User: The target is an Lrp/AsnC family transcriptional regulator from Burkholderiales, possibly just one domain of it.

Target sequence: MSDGRLTIAELAEKVSLSQSPCWRRVQLLEQAGFIQGYHARLNRKLLGLGVHGFVSLRMKGHSLPTAAAFERAVIAMTRAVSCQNFSGGYDYQIELVAADHESFARLVREIRAFPGVADVYTSFTLQKVKVGGAFPVG

Starting nanobody, numbered sequentially along the chain: QVQLVESGGGLVRTGGSLRLSCAASGSISNYYPFKWYRQAPGLQREWIATIFRDEPPVYASSVEGRFTGSRENEETVYLYLNNLEPEDTAVYYCEVADRRYLESYWGQGTQVTVSS

Here is the predicted structure of the unmutated complex.
Amino acid sequence: MSDGRLTIAELAEKVSLSQSPCWRRVQLLEQAGFIQGYHARLNRKLLGLGVHGFVSLRMKGHSLPTAAAFERAVIAMTRAVSCQNFSGGYDYQIELVAADHESFARLVREIRAFPGVADVYTSFTLQKVKVGGAFPVG
Amino acid sequence: QVQLVESGGGLVRTGGSLRLSCAASGSISNYYPFKWYRQAPGLQREWIATIFRDEPPVYASSVEGRFTGSRENEETVYLYLNNLEPEDTAVYYCEVADRRYLESYWGQGTQVTVSS
């Protein structure tokens, strides 16, 4: 995790920018906390990760130690690209990528074994309609 | 790049205990956490524990309370198997993943056999 992202300073050096007005605006947004990080979008198919889907699940109980252990287990899954805790009908939703459906099924079996997991529901992505939209401003 | 060697398996009676170890060689700085799996004859491989560098281990529900993981150092982790039952008979494997390249490295496994 602490790890591969470029800082603004590193980027400025790579493009030989010293102190343009645009660069200063980016720095101010970062210092104020509006910009929390940077990341690149990667082509899943070129990486051999052709299957994308989601696991929605419910927990057996509401124990904080069990939830913390579950969350650590999910964080340790390399093929889990996101995980969110929900207040609705599911407790968590995990976004997974895998090379094929057999590999995806193995990830789901691993999740079923995680501490506190009860009901698990899997959905494969058929089509990405809109992804990574900007937050509305103003 | 990274090689893993499991050891410590053997034959033990029901109720007995064993300590498994997994030792990594090579450059491991980006290869945490260690994970333990097992595979019984005719069954699919089962995740059983994750050993973190700086956080408490996590265990599968099937082994929680009986198995305990720990770290000796950056390259070596242990799995303590207590109150063993015949259904714990399996080959036990460890795994690390390179978080940058989505690659996994596995050991050859160590056999644990629990007799009644």

All structures and outcomes here are computed predictions, not measurements.

The first candidate is P56Y/L102Q. In CDR2, Pro56 rests against target Arg72 and hydrogen-bonds to it through its backbone. In CDR3, Leu102 grazes target Leu49, Thr78 and Arg79. What happens?

Model: Predicted affinity is far lower, and no reliable binding pose emerges. Losing proline's rigidity may loosen the loop beside target Arg72, though either mutation could be responsible.

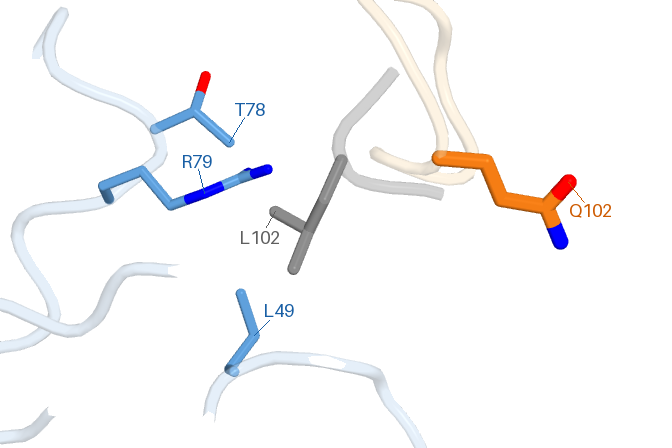
L102Q is overlaid on the starting pose near target Leu49, Thr78 and Arg79, with the old side chain gray, the new one orange and target residues blue. In every panel, a dashed line is a polar contact in that particular model; the text goes by what most predictions agree on, which may be fewer bonds.

User: What about P57G/Y59H/L102M? Pro57 brushes target Arg72, Tyr59 brushes target Pro115, and Leu102 has its light contacts.

Model: This ranks far worse, with no dependable placement. Such faint contacts explain little, although glycine could make CDR2 too flexible.

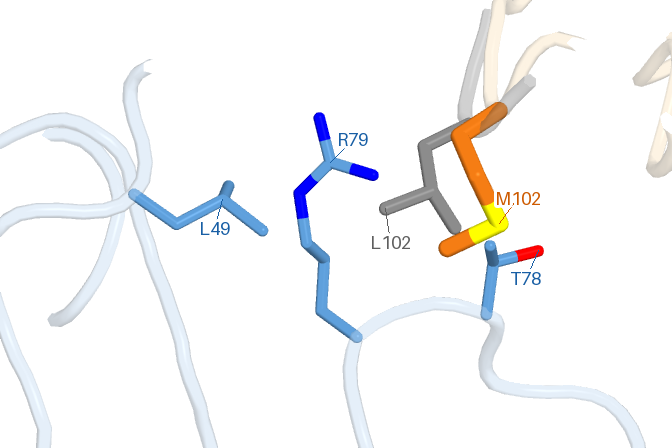
L102M is overlaid on the starting pose near target Leu49, Thr78 and Arg79.

User: F52Q/P56D changes two CDR2 residues lying against target Arg72, with Phe52 also covering target Ala76. How does it fare?

Model: It is expected to reduce affinity sharply, and the pose is uncertain. Aspartate could in principle pair with arginine, but two polar replacements probably sacrifice useful nonpolar contact.

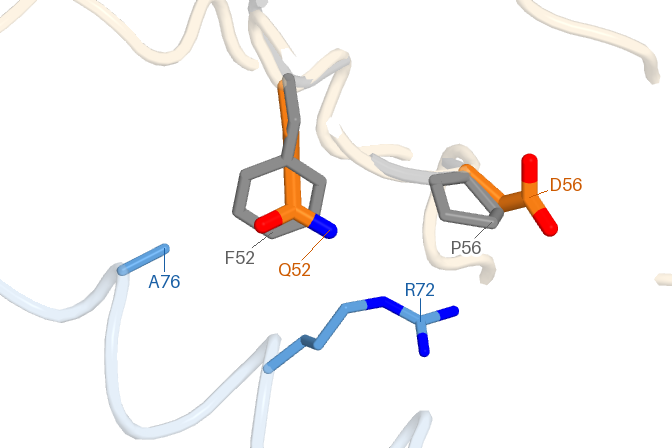
F52Q/P56D is overlaid on the starting pose beside target Arg72 and Ala76.

User: And F52L/R99P? Phe52 sits on target Arg72 and Ala76, while Arg99 in CDR3 has no consistent contact.

Model: The pair is expected to hurt badly, leaving no convincing pose. Leucine offers less surface and proline constrains the backbone, but their effects can't be separated.

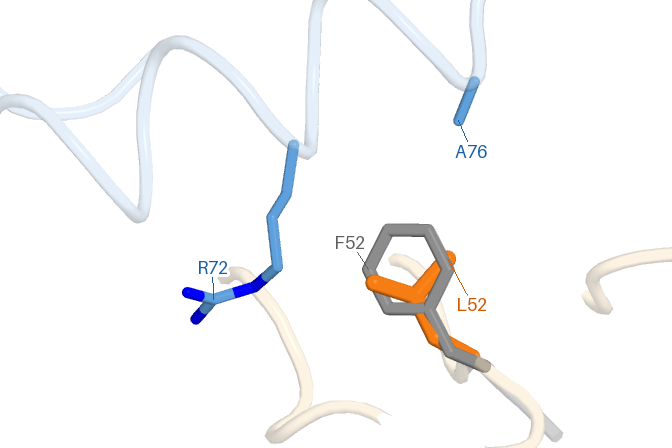
F52L is overlaid on the starting pose beside target Arg72 and Ala76.

User: Next is V58E/A97I. Val58 in CDR2 nestles among target Ala69, Arg72 and Pro115, and Ala97 in CDR3 skims target Thr78.

Model: Predicted affinity is much lower, and the nanobody finds no clear position. Glutamate may be poorly suited to that largely nonpolar patch, despite the nearby arginine.

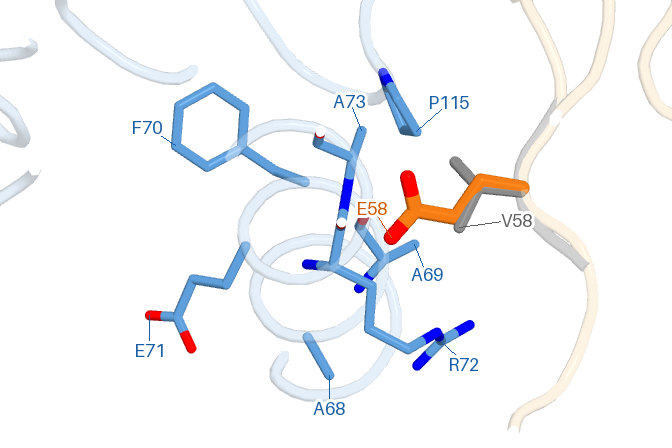
V58E is overlaid on the starting pose among target residues including Ala69, Arg72 and Pro115.

User: How about F52I/R99H/L102F? That replaces the ring on target Arg72 and Ala76, the unengaged Arg99, and the leucine near target Leu49, Thr78 and Arg79.

Model: It ranks far worse, without a trustworthy pose. Phe52 has the most substantial contacts of the three, so its replacement is a plausible but unproven cause.

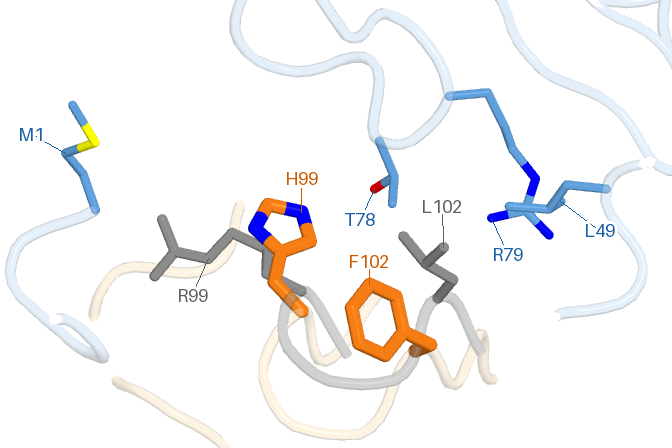
L102F and R99H are overlaid on the starting pose near target Leu49, Thr78 and Arg79.

User: F52D/V58W alters both hydrophobic residues flanking target Arg72, which also reach target Ala76, Ala69 and Pro115. What is predicted?

Model: A large loss is expected in affinity, with no settled pose. Aspartate puts charge beside an alanine, and tryptophan may be too bulky for valine's place.

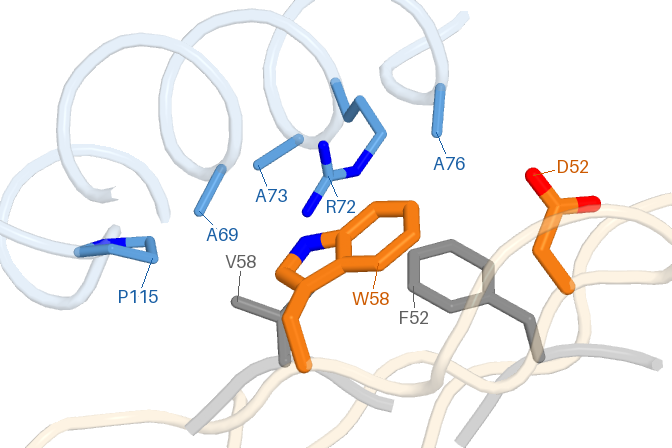
V58W and F52D are shown with target Ala69, Arg72, Ala76 and Pro115.

User: P33S/F52L/V58L changes those same two residues, plus Pro33 in CDR1, which lightly touches target Ala76. And this one?

Model: It also ranks far worse and lacks a credible pose. Both leucines remain hydrophobic, so shape may matter here, or serine may relax CDR1.

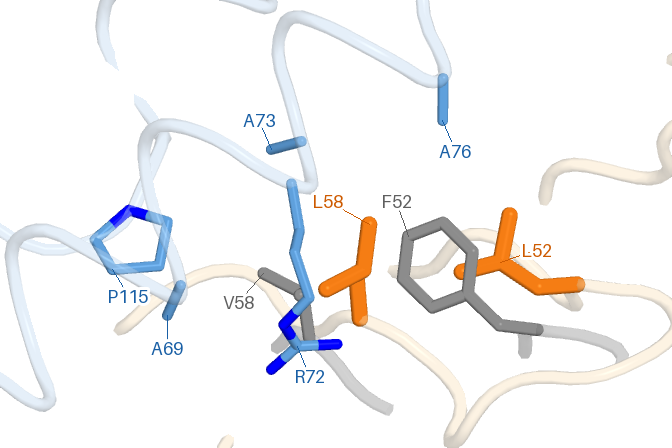
V58L and F52L are shown with target Ala69, Arg72, Ala76 and Pro115.

User: What does R99V/L102N do? Arg99 has no regular partner, and Leu102 only grazes target Leu49, Thr78 and Arg79.

Model: Predicted affinity is far lower, with the placement unresolved. The sparse original contacts don't account for that.

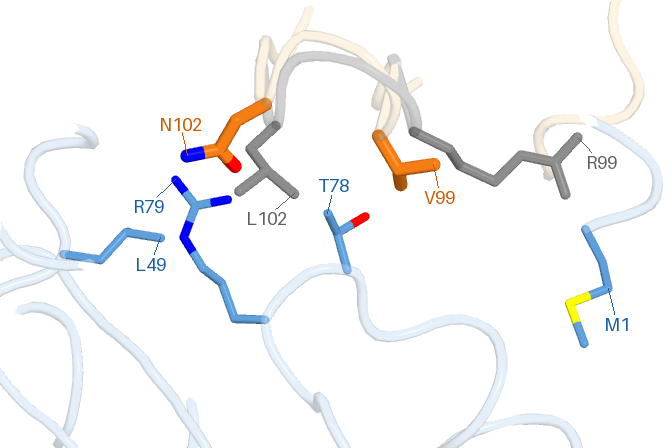
L102N and R99V are overlaid on the starting pose near target Leu49, Thr78 and Arg79.

User: Consider P57Y/V58T/Y59F. Val58 lies against target Ala69, Arg72 and Pro115, while its neighbors brush target Arg72 and Pro115, respectively.

Model: These are expected to hurt greatly, and no firm pose results. Threonine keeps valine's shape but adds a hydroxyl that may be unwelcome. Losing Pro57 could matter too.

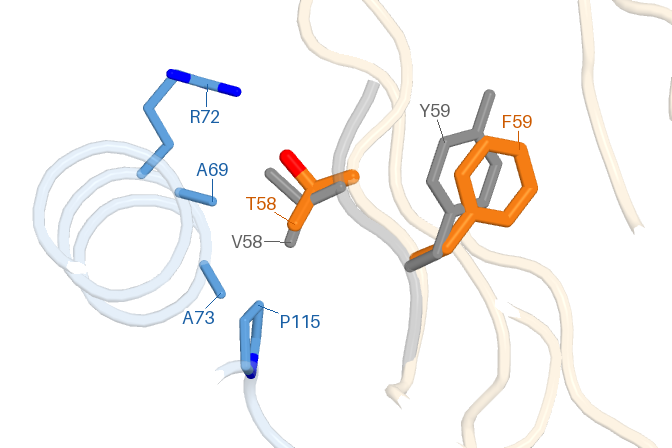
V58T and Y59F are overlaid on the starting pose near target Ala69, Arg72 and Pro115.

User: What about Y101R/L102F in CDR3? Tyr101 makes no lasting contact, and Leu102 skims target Leu49, Thr78 and Arg79.

Model: Predicted affinity is higher, and this becomes the working design. Phe102 presses against target Leu49 and Arg79, and its backbone hydrogen-bonds to that arginine. Framework Tyr37 also gains packing against target Glu110. Arg101 has no steady partner, so the larger ring probably helps by filling space, although it isn't tested alone and didn't rescue F52I/R99H/L102F.

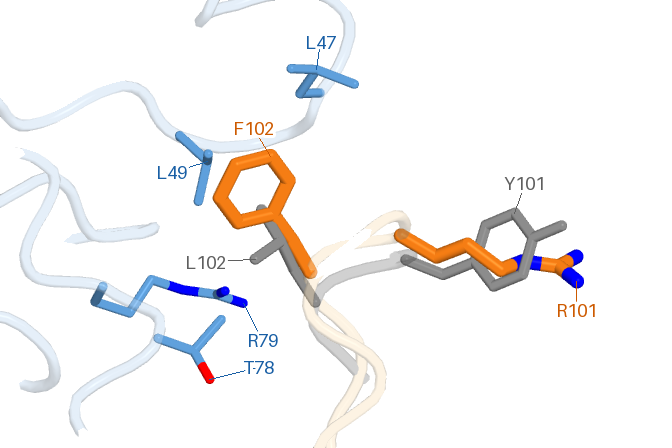
L102F and Y101R are shown with target Leu47, Leu49, Thr78 and Arg79.

User: On that design comes R99H/E103I/S104D. Arg99 now hydrogen-bonds to the backbone of target Ile75, while Glu103 and Ser104 have no stable contacts.

Model: The combination is expected to enhance affinity and is carried forward. His99 settles against target Thr78, Asp104 forms a salt bridge with target Arg79, and Ile103 remains unengaged. Framework Ser61 loses its backbone hydrogen bond to target Ala113, but a like-charge encounter between framework Arg45 and target Arg106 also disappears. Better charge matching may contribute, though no mutation can take sole credit.

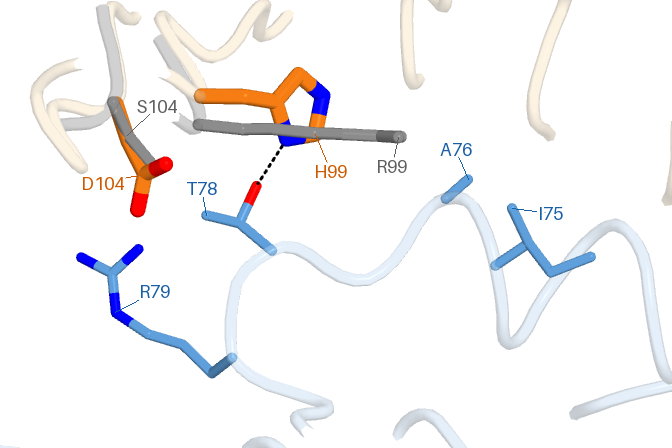
R99H and S104D are shown with target Ile75, Ala76, Thr78 and Arg79.

User: Next is V58N/H99S/D104E. Val58 contacts target Ala69, Arg72 and Pro115, His99 rests on target Thr78, and Asp104 pairs with target Arg79.

Model: It ranks far worse than the working design, with no reliable pose. Glutamate preserves the charge, so polar asparagine at 58 or the lost histidine ring seem likelier causes, though the longer acid could also fit poorly.

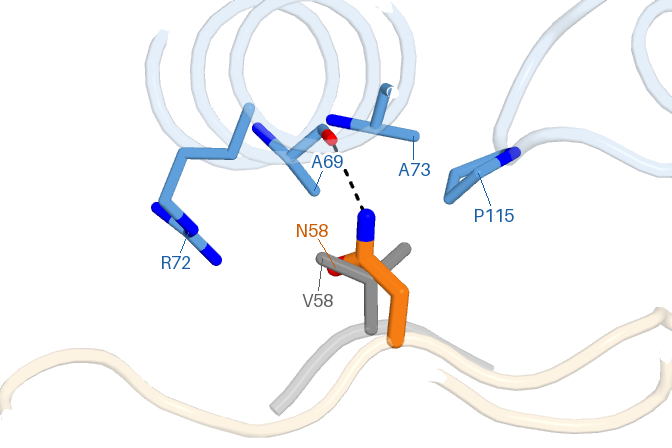
V58N is shown with target Ala69, Arg72, Ala73 and Pro115.

User: And F52L/H99P? Phe52 covers target Arg72 and Ala76, and His99 lies on target Thr78.

Model: Predicted affinity is essentially unchanged, and the working design stays. Leu52 keeps only the contact with target Arg72, and Pro99 just brushes target Thr78 and Arg79. The nanobody's Lys35 loses its hold on target Ala76, and Tyr37 its packing on target Glu110. In exchange, Val58 reaches target Ala73, and the backbones of Asp98 and Arg101 hydrogen-bond to target Arg79.

Leu52 with Pro99 ranks far worse in the starting design, so the remodeled CDR3 may be compensating here.

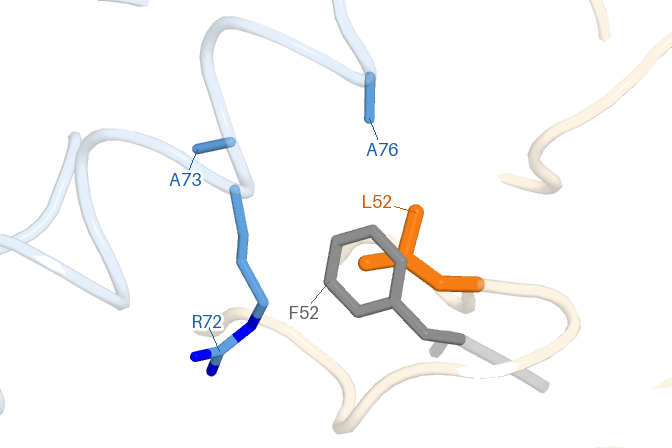
F52L is shown with target Arg72, Ala73 and Ala76.

User: What of Y59N/F102I/D104S? Tyr59 grazes target Ala113 and Pro115. Phe102 now leans on target Thr78, keeping its backbone bond to target Arg79, and Asp104 pairs with that arginine.

Model: This is expected to reduce affinity greatly, and the nanobody adopts a different pose. Ile102 meets target Lys60, while Asn59 and Ser104 have no consistent partners. Removing both the ring and the acid probably undoes the anchoring around target Arg79.

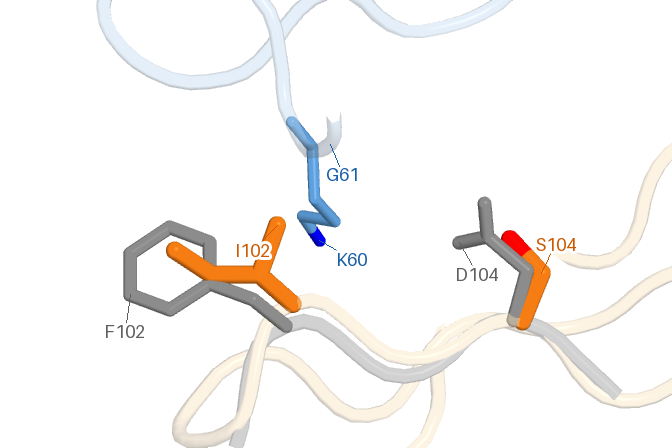
F102I and D104S are shown near target Lys60 and Gly61, with the earlier nanobody overlaid on the new pose.

User: Which design is best overall, and what does this target want?

Model: The best carries R99H/Y101R/L102F/E103I/S104D. It ranks far better than the start, with moderate confidence in its predicted interface.

Final sequence: QVQLVESGGGLVRTGGSLRLSCAASGSISNYYPFKWYRQAPGLQREWIATIFRDEPPVYASSVEGRFTGSRENEETVYLYLNNLEPEDTAVYYCEVADHRRFIDYWGQGTQVTVSS

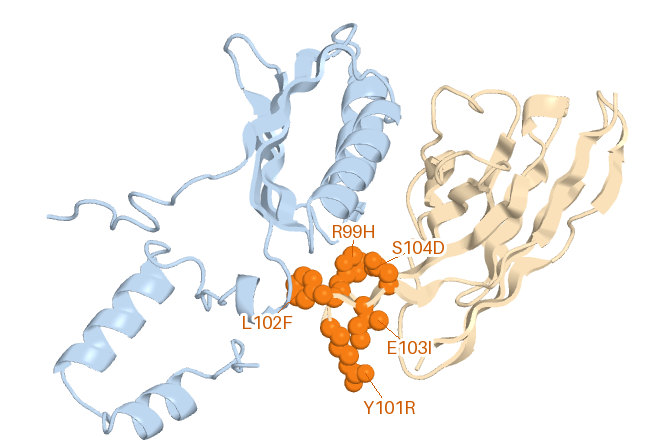
The final complex shows the target in pale blue and the nanobody in pale orange, with side chains that differ from the start as orange spheres.

The predictions favor keeping the nanobody's original contacts with the target's helices. Lys35 forms a salt bridge with target Glu110 and hydrogen-bonds to the backbone of target Ala76. In the framework, Tyr37 and Gln44 hydrogen-bond to target Glu110 and Arg109, respectively, while Trp47 covers target Glu110, Ala113 and Phe114. None of these four is varied, so their importance is inferred from contacts.

Around target Arg72, where the nanobody's Glu55 also rests, the favored side chains are mostly nonpolar: proline at 56, compact valine at 58, and phenylalanine at 52, with leucine tolerated in one setting. At the target's Thr78–Arg79 loop, the predictions favor histidine at 99, though proline can be accommodated, an aromatic ring at 102 and aspartate at 104.

They argue against polar or larger residues at 58, replacing the CDR2 prolines, and removing Phe102 and Asp104 together. Every candidate combines mutations, so these preferences are firmer for the combinations than for any single position.